Recognition of a C11orf68 homolog by a designed minibinder

The target is the UPF0696 protein C11orf68 homolog from Saccoglossus kowalevskii, or possibly one domain of it. Its site has two adjoining parts: the exposed edge of a β-strand with a loop at either end, and the face of a neighboring helix.

Target sequence: QTGVGWISVKSPCSDDDSYEPDVIGLQEEWELLQQSGRPINYHTISDLAKAHHVTYGKWLIHLDSGFKADHAWDAIATATAKAHLGKSTKISAYDPTIYNYRHVICVYNADFTDKQQVYDLENKIRAVGIKCQMSYKPDAYSYLGIYRRNKWGLRPTIYNSNYVLHQGSNIQALYD

Starting sequence of the 64-residue minibinder: MKNKKDYELIAIVEIEKNGKTKRYDVYKHKKTGELLIENADGEPVPGLPEIEDFPITLRRLAEQ

Folding the sequences together gives this model.
Amino acid sequence: QTGVGWISVKSPCSDDDSYEPDVIGLQEEWELLQQSGRPINYHTISDLAKAHHVTYGKWLIHLDSGFKADHAWDAIATATAKAHLGKSTKISAYDPTIYNYRHVICVYNADFTDKQQVYDLENKIRAVGIKCQMSYKPDAYSYLGIYRRNKWGLRPTIYNSNYVLHQGSNIQALYD
Amino acid sequence: MKNKKDYELIAIVEIEKNGKTKRYDVYKHKKTGELLIENADGEPVPGLPEIEDFPITLRRLAEQ
Repeated sequence: QTGVGWISVKSPCSDDDSYEPDVIGLQEEWELLQQSGRPINYHTISDLAKAHHVTYGKWLIHLDSGFKADHAWDAIATATAKAHLGKSTKISAYDPTIYNYRHVICVYNADFTDKQQVYDLENKIRAVGIKCQMSYKPDAYSYLGIYRRNKWGLRPTIYNSNYVLHQGSNIQALYD
Repeated sequence: MKNKKDYELIAIVEIEKNGKTKRYDVYKHKKTGELLIENADGEPVPGLPEIEDFPITLRRLAEQ
């Protein structure tokens, strides 16, 4: 019980034709990019990520521990297993040592550089009843150390989504 | 070991604990809806480890 960090649910409908991620190659070229004098931004990082097949990204949903988090997780995990969402989702396990613990639910898509794919996933998440604010983060950003207050001045999330009553989803790109 | 021709794989569950990941395959009997959960070694287990939220998810998968 104690020491569980993440619980993942994956769809069994996996496609084995995808390229293996080359995280080491990505990190090596990232060092070269930083030394080159070229711009460091979403576009140059996207080029590196694609070249090295480190293209997965995820919508992040934060929910206080309790019924709402349990209900949201059940809906998301079930939809993922049935291939109604992306192929993978995970939730941070409850930690009883943390006062007012908040879960993080990650819902993945294959290519953060494919804006349509990211937007389509957001729409599917809303369709299972998720109405809270969500943010989107590429896996590549984590591998490259792009967190809050990073030295490059980049936002660690590249999309934000709000659900507006009577209007639906409003997605804002945060790169640029 | 049950005859898995009568079952379909409906989900893959992974639990990360203390930096180690354990995989479970969730099968559903094609006619009865009975769930069969196996660990990574292919051994049946009665359920997933003590994770409070997960029994609800398993019930939902069994419902359809």

The target's strand runs from G5 to K10, and its helix presents residues from D70 to K82. The binder's first strand pairs with the target's through backbone hydrogen bonds from binder residues I12, E14 and E16, while its helix lies against the target's helix. From here on, target residues are labeled as such, and all others belong to the binder.

Every structure and effect on binding described here is a prediction model's presumably reasonable guess, and none is measured. Each variant is built on and compared with the parent sequence, the best design up to that point.

For the I10V+E52K+D53F+T57F variant, the interface with the target is predicted to bind better. In the binder's helix, D53 sits close to the like charge of target D70, whereas F53 packs against target I7, D70, W73, I91 and H103. T57 hydrogen-bonds to target D74, while F57 covers target V9, A77, T78 and A81. In the preceding loop, E52 has no lasting partner, but K52 forms a salt bridge with target D70. Position 10 stays peripheral, and R60 and L61 lose some packing. Better charge matching and burial of nonpolar surface probably account for the gain, though no single mutation can be credited. All four are carried forward in the new parent sequence.

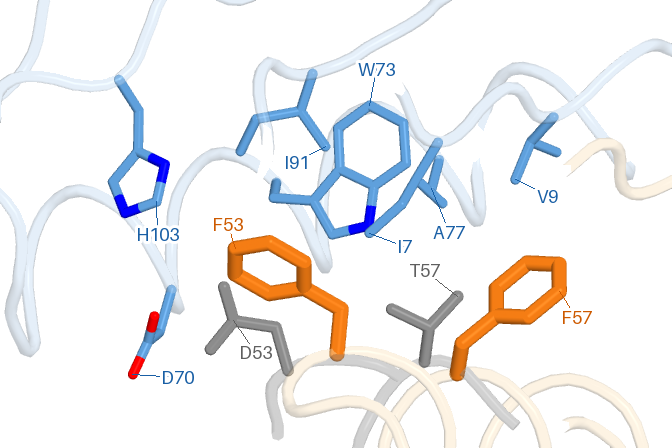
T57F and D53F are shown near target I7, V9, D70, W73 and A77, with old side chains in gray, new ones in orange and target residues in blue. Dashes in these pictures mark polar contacts in a single prediction; the discussion ignores those that don't recur across predictions.

In this binder, A11L+F53W+F57H+R60Y is predicted to reduce binding sharply. W53 keeps most of the phenylalanine's neighbors and hydrogen-bonds to target D70, but loses target I7. The more polar H57 retains only target A77, and Y60 trades a salt bridge with target D74 for contact with target T78. On the strand, L11 reaches target V9 and A81, apparently too little to offset the changes in the helix. The parent sequence is kept.

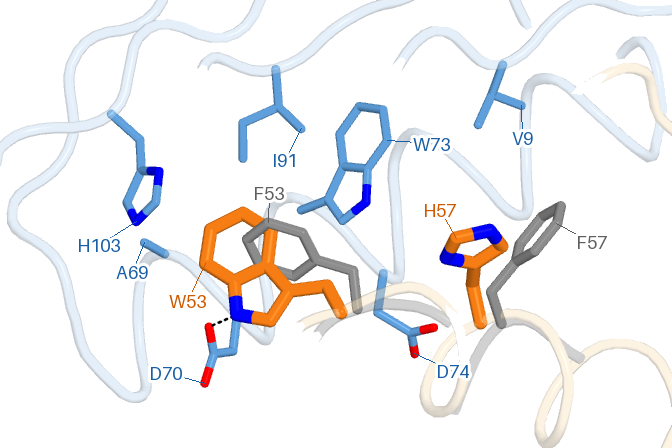
F53W and F57H are shown with target V9, D70, W73, I91 and H103.

My guess from the prediction is that L9V+I12E greatly weakens binding. In the parent sequence, L9 rests on target P12 and the backbone of I12 pairs with target K10. The model cannot place the variant reliably, so there are no new contacts to interpret. Glutamate favors strands less than isoleucine does, which may contribute. Neither mutation is retained.

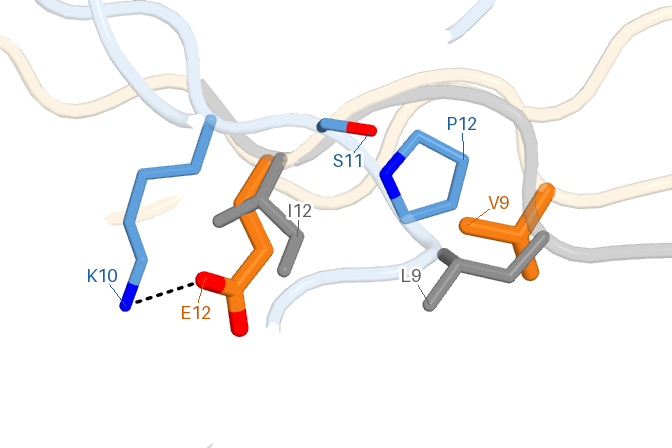
I12E and L9V are shown with target K10, S11 and P12.

For the L9E+I15L+K17E+F57N variant, the modelled interface binds worse. Along the strand, E9 still meets target P12, L15 moves from target V4 to target I7, and E17 holds target V4 but loses target Q1 and G3. N57 only grazes target D74, and F53 comes away from target I7 and W73. A small amide is probably a poor cover for the largely nonpolar patch under F57. The parent sequence stands.

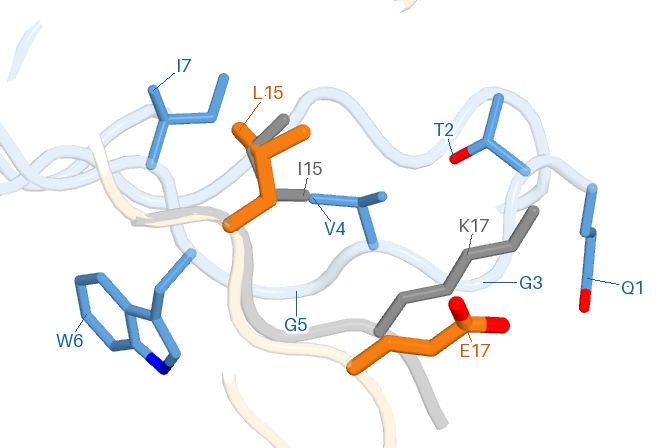
K17E and I15L are shown along target residues Q1 to I7.

In this binder, I15M+E16N+K17T+L61A greatly reduces predicted binding. M15 turns from target V4 to target I7, N16 loses the backbone bond to target G5, and T17 gives up the lysine's contacts with target Q1, G3 and V4. L61 has little contact to lose, but F53 and F57 both lose their packing on the target's strand. Loosening this end of the strand pair may therefore disturb the helix too. The variant is set aside.

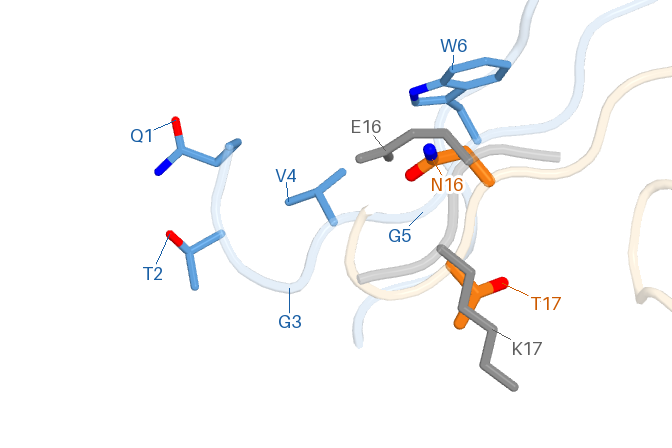
E16N and K17T are shown along target residues Q1 to W6.

My guess is that L9F+N18D+K52S+F57P weakens binding severely, as the model predicts. S52 loses the salt bridge to target D70, and P57 keeps none of the phenylalanine's contacts. F9 and D18 still reach target P12 and G3, respectively, but the binder shifts and its strand loses contacts with target V4 and G5. Proline lacks the backbone NH that a helix uses for hydrogen bonding, so distortion may compound the lost packing. The parent sequence is unchanged.

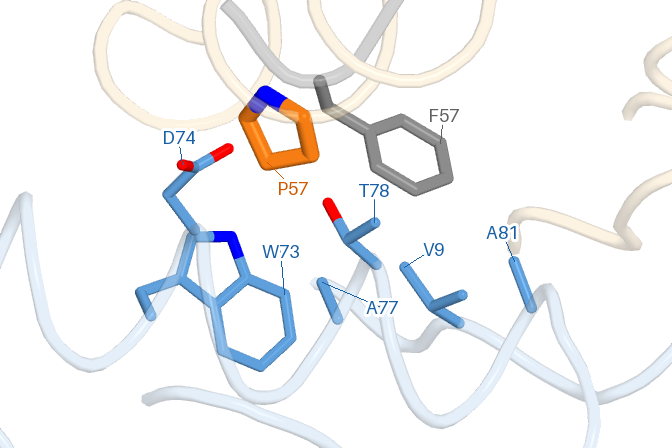
F57P is shown with target V9, W73, D74, A77, T78 and A81.

For the V10I+E14Q variant, the interface is expected to bind worse. Either residue at position 10 only brushes target P12 and A81. Q14 preserves the backbone bond to target S8, but replaces the glutamate's salt bridge and packing at target K10 with a hydrogen bond. The lost charge pair is the likelier cause, although V10I may contribute. Both mutations are dropped.

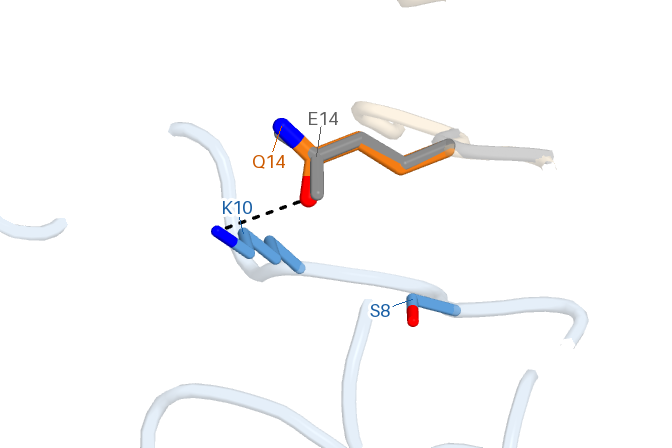
E14Q is shown with target S8 and K10.

In this binder, I12T+F53I is predicted to reduce binding by a wide margin. T12 maintains the backbone bond to target K10. I53, however, touches only target W73, losing target I7, D70, I91 and H103, and new packing by F54 and R60 does not compensate. A shorter, branched side chain seems unable to span the surface that the ring covers, and the polar residue at 12 may add a cost. The parent sequence remains.

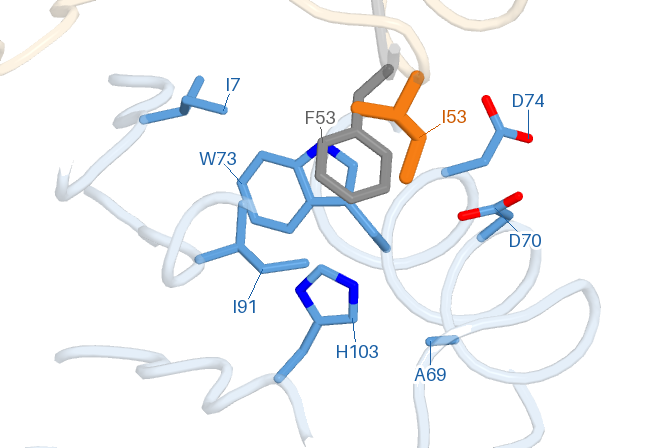
F53I is shown with target I7, D70, W73, I91 and H103.

My guess, on the computed evidence, is that E14P+E16G greatly weakens binding. E14 and E16 supply backbone bonds to target S8, G5 and W6, as well as side-chain contacts with target K10 and W6. No dependable arrangement emerges for the variant. Proline cannot donate a backbone hydrogen bond and glycine adds flexibility, so together they plausibly undo the strand pairing. Neither is carried forward.

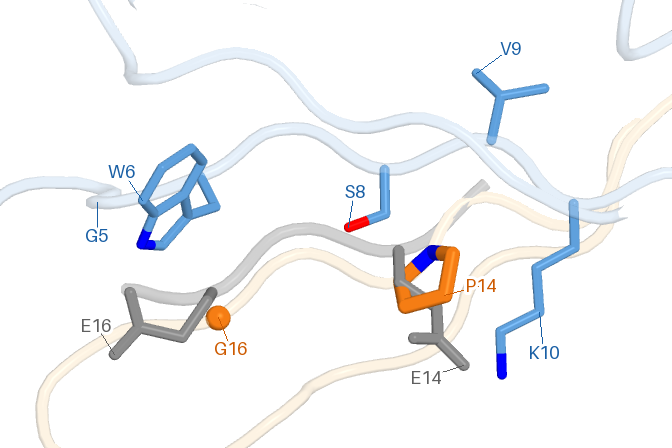
E14P and E16G are shown with target G5, W6, S8, V9 and K10.

For the E14D+R60S variant, the predicted interface binds about as well as before. D14, though shorter, keeps the backbone bond to target S8 and the salt bridge to target K10. S60 exchanges the salt bridge with target D74 for a hydrogen bond and touches target T78, while R23 comes near the like charge of target K10. This suggests that charge matters more than length at 14, and that arginine is not essential at 60. Without a clear gain, the parent sequence is kept.

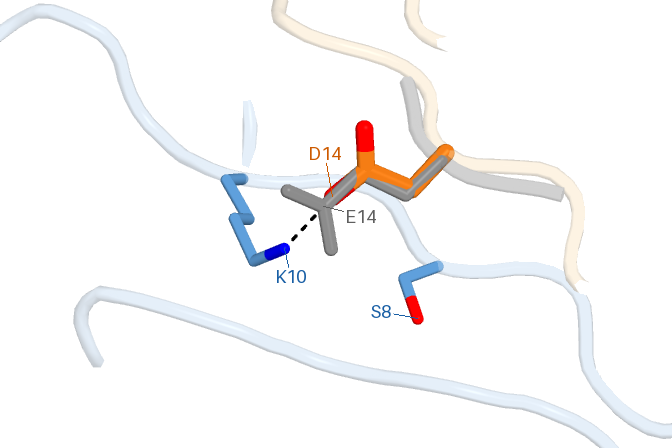
E14D is shown with target S8 and K10.

In this binder, L9Q+A11E+F57Y+R60P reduces modelled binding. Q9 stays on target P12 and E11 meets target V9, but the binder changes position. Y57 leaves the phenylalanine's patch and merely skims target D70, P60 loses target D74, and F53 parts from target W73, I91 and H103. A helical proline or a hydroxyl that is costly to bury could each cause this, and their effects cannot be separated. The variant is discarded.

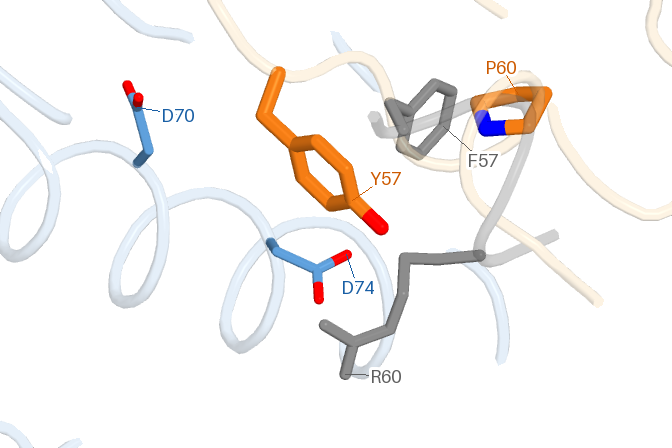
F57Y and R60P are shown with target D70 and D74, with the old binder superimposed on the new pose.

My guess from the prediction is that E14A+R60I weakens binding. A14 keeps its backbone bond but no longer reaches target K10, and I60 lies against target T78 instead of pairing with target D74. Strand contacts with target G3, V4 and G5 also loosen. Two salt bridges go at once, but the result agrees with the earlier hint that position 14 prefers an acid. The parent sequence stands.

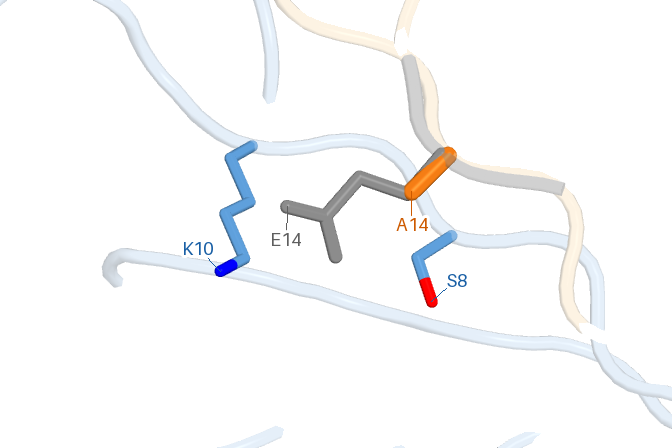
E14A is shown with target S8 and K10.

For the V10I+F57L variant, the interface is computed to bind worse. Position 10 remains marginal. L57 holds target V9 and A77 but not target T78 and A81, while K52, R60 and Q64 pick up contacts elsewhere. Leucine may fit this patch less well than a flat ring, though V10I also appears in an earlier unfavorable variant and could share the responsibility. Neither mutation is kept.

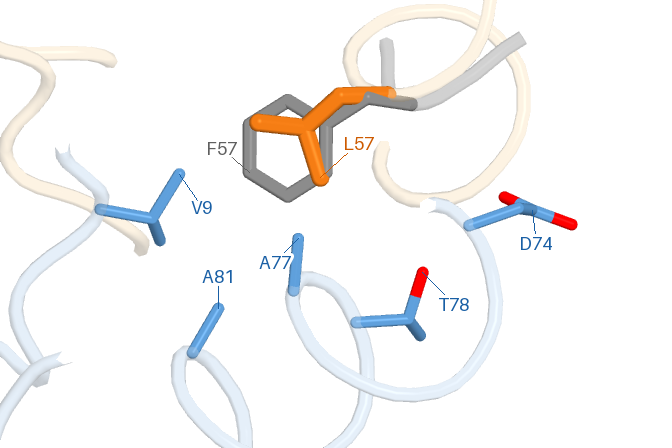
F57L is shown with target V9, D74, A77, T78 and A81.

In this binder, I12W+K17H is expected to reduce binding steeply. W12 retains the backbone bond to target K10 and adds packing there. H17 still touches target G3, but loses target V4 and hydrogen-bonds to the backbone of target T2 in place of target Q1. These modest changes do not explain so large a drop. The parent sequence is retained.

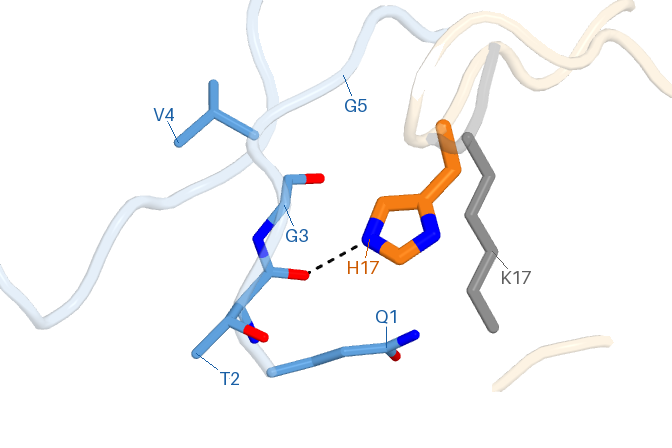
K17H is shown along target residues Q1 to G5.

My guess is that L9K+K17E strengthens binding greatly, as the model predicts. K9 lies against target P12 as leucine does, presumably through its methylene chain. E17 keeps target G3 and V4, losing the hydrogen bond to target Q1. Elsewhere, I12 gains packing on target K10, R23 in the second strand forms a salt bridge with target D15, and F53 loses target H103. The redistributed charge may seat the sheet better, since local contacts explain little. K17E also occurs in an unfavorable variant, so any benefit from it can be outweighed. Both mutations enter the new parent sequence.

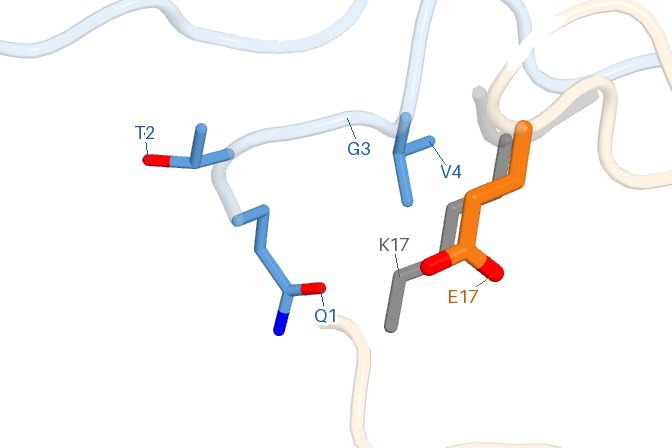
K17E is shown with target Q1, T2, G3 and V4.

For the K9L+V13L+F57L+R60N variant, the interface is predicted to bind far worse. L9 stays on target P12 and L13 gains target V9. L57 covers target V9, A77 and T78 but misses target A81, and N60 hydrogen-bonds to target D74 and T78. The salt bridges from R60 to target D74 and from R23 to target D15 both disappear. Losing these along with the ring plausibly outweighs the new contacts. The parent sequence is unchanged.

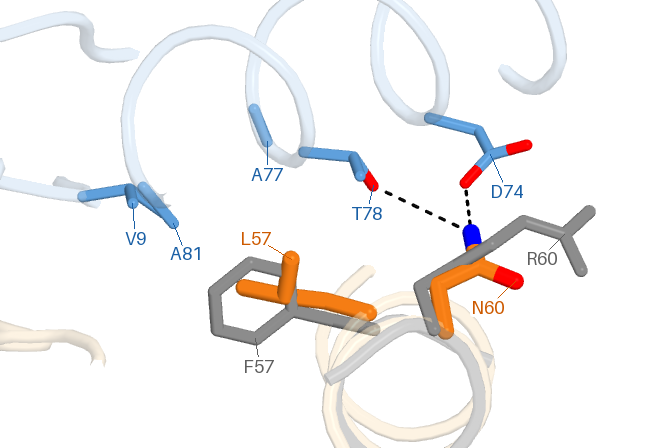
F57L and R60N are shown with target V9, D74, A77, T78 and A81.

In this binder, I12M+E50N sharply reduces predicted binding. M12 reproduces the isoleucine's contacts with target K10, and loop position 50 goes from no stable contact to a glancing one with target Q1. F53 and I56 gain some packing, but R23 again loses target D15. That loss may matter, as may the removal of a β-branched residue that favors the strand. The mutations are not adopted.

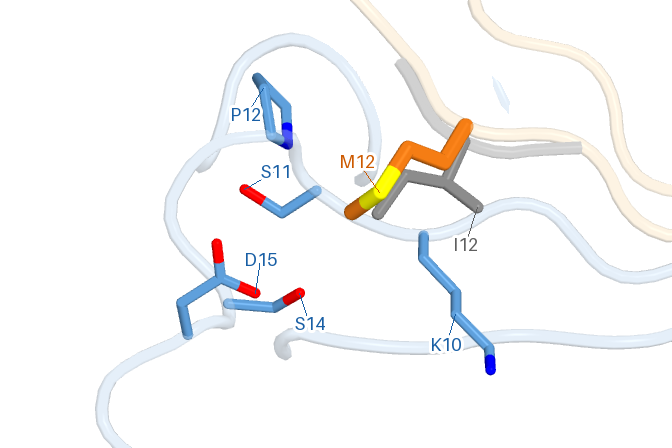
I12M is shown with target K10, S11, P12, S14 and D15.

The best design overall carries L9K+I10V+K17E+E52K+D53F+T57F. It is predicted to bind far better than the starting sequence, and its interface is modelled with confidence.

Final sequence: MKNKKDYEKVAIVEIEENGKTKRYDVYKHKKTGELLIENADGEPVPGLPEIKFFPIFLRRLAEQ

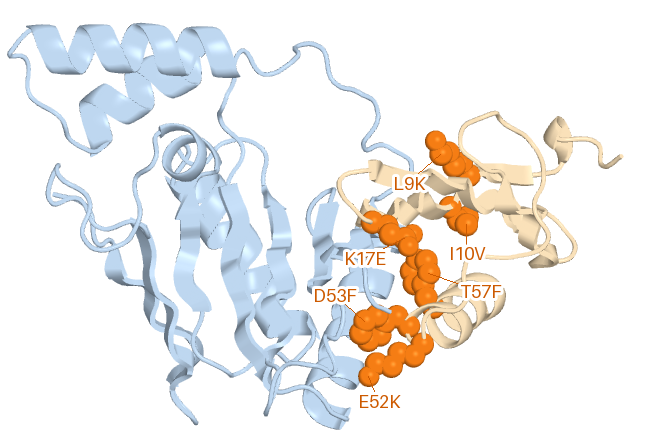
The final complex is shown with the target in pale blue, the binder in pale orange and the side chains that differ from the start as orange spheres.

Against this target, the predictions favor a strand that pairs with the exposed edge through the backbones of positions 12, 14 and 16, extended by N18 at target G3. They favor isoleucine at 12, an acid at 14 facing target K10, and lysine at 9 together with glutamate at 17, a combination in which R23 reaches target D15. On the helix side, they favor phenylalanine at 53 against target I7, W73 and I91, phenylalanine at 57 over target V9, A77 and A81, and a positive charge at loop position 52 beside target D70. Position 60 appears more tolerant, with arginine or serine able to engage target D74.

The predictions disfavor proline or glycine in the pairing strand, proline in the helix, an acid next to target D70, a neutral residue at 14, and every tested replacement for I12, F53 or F57, even the hydrophobic ones. Because each variant combines mutations, these preferences are inferred from patterns across the designs.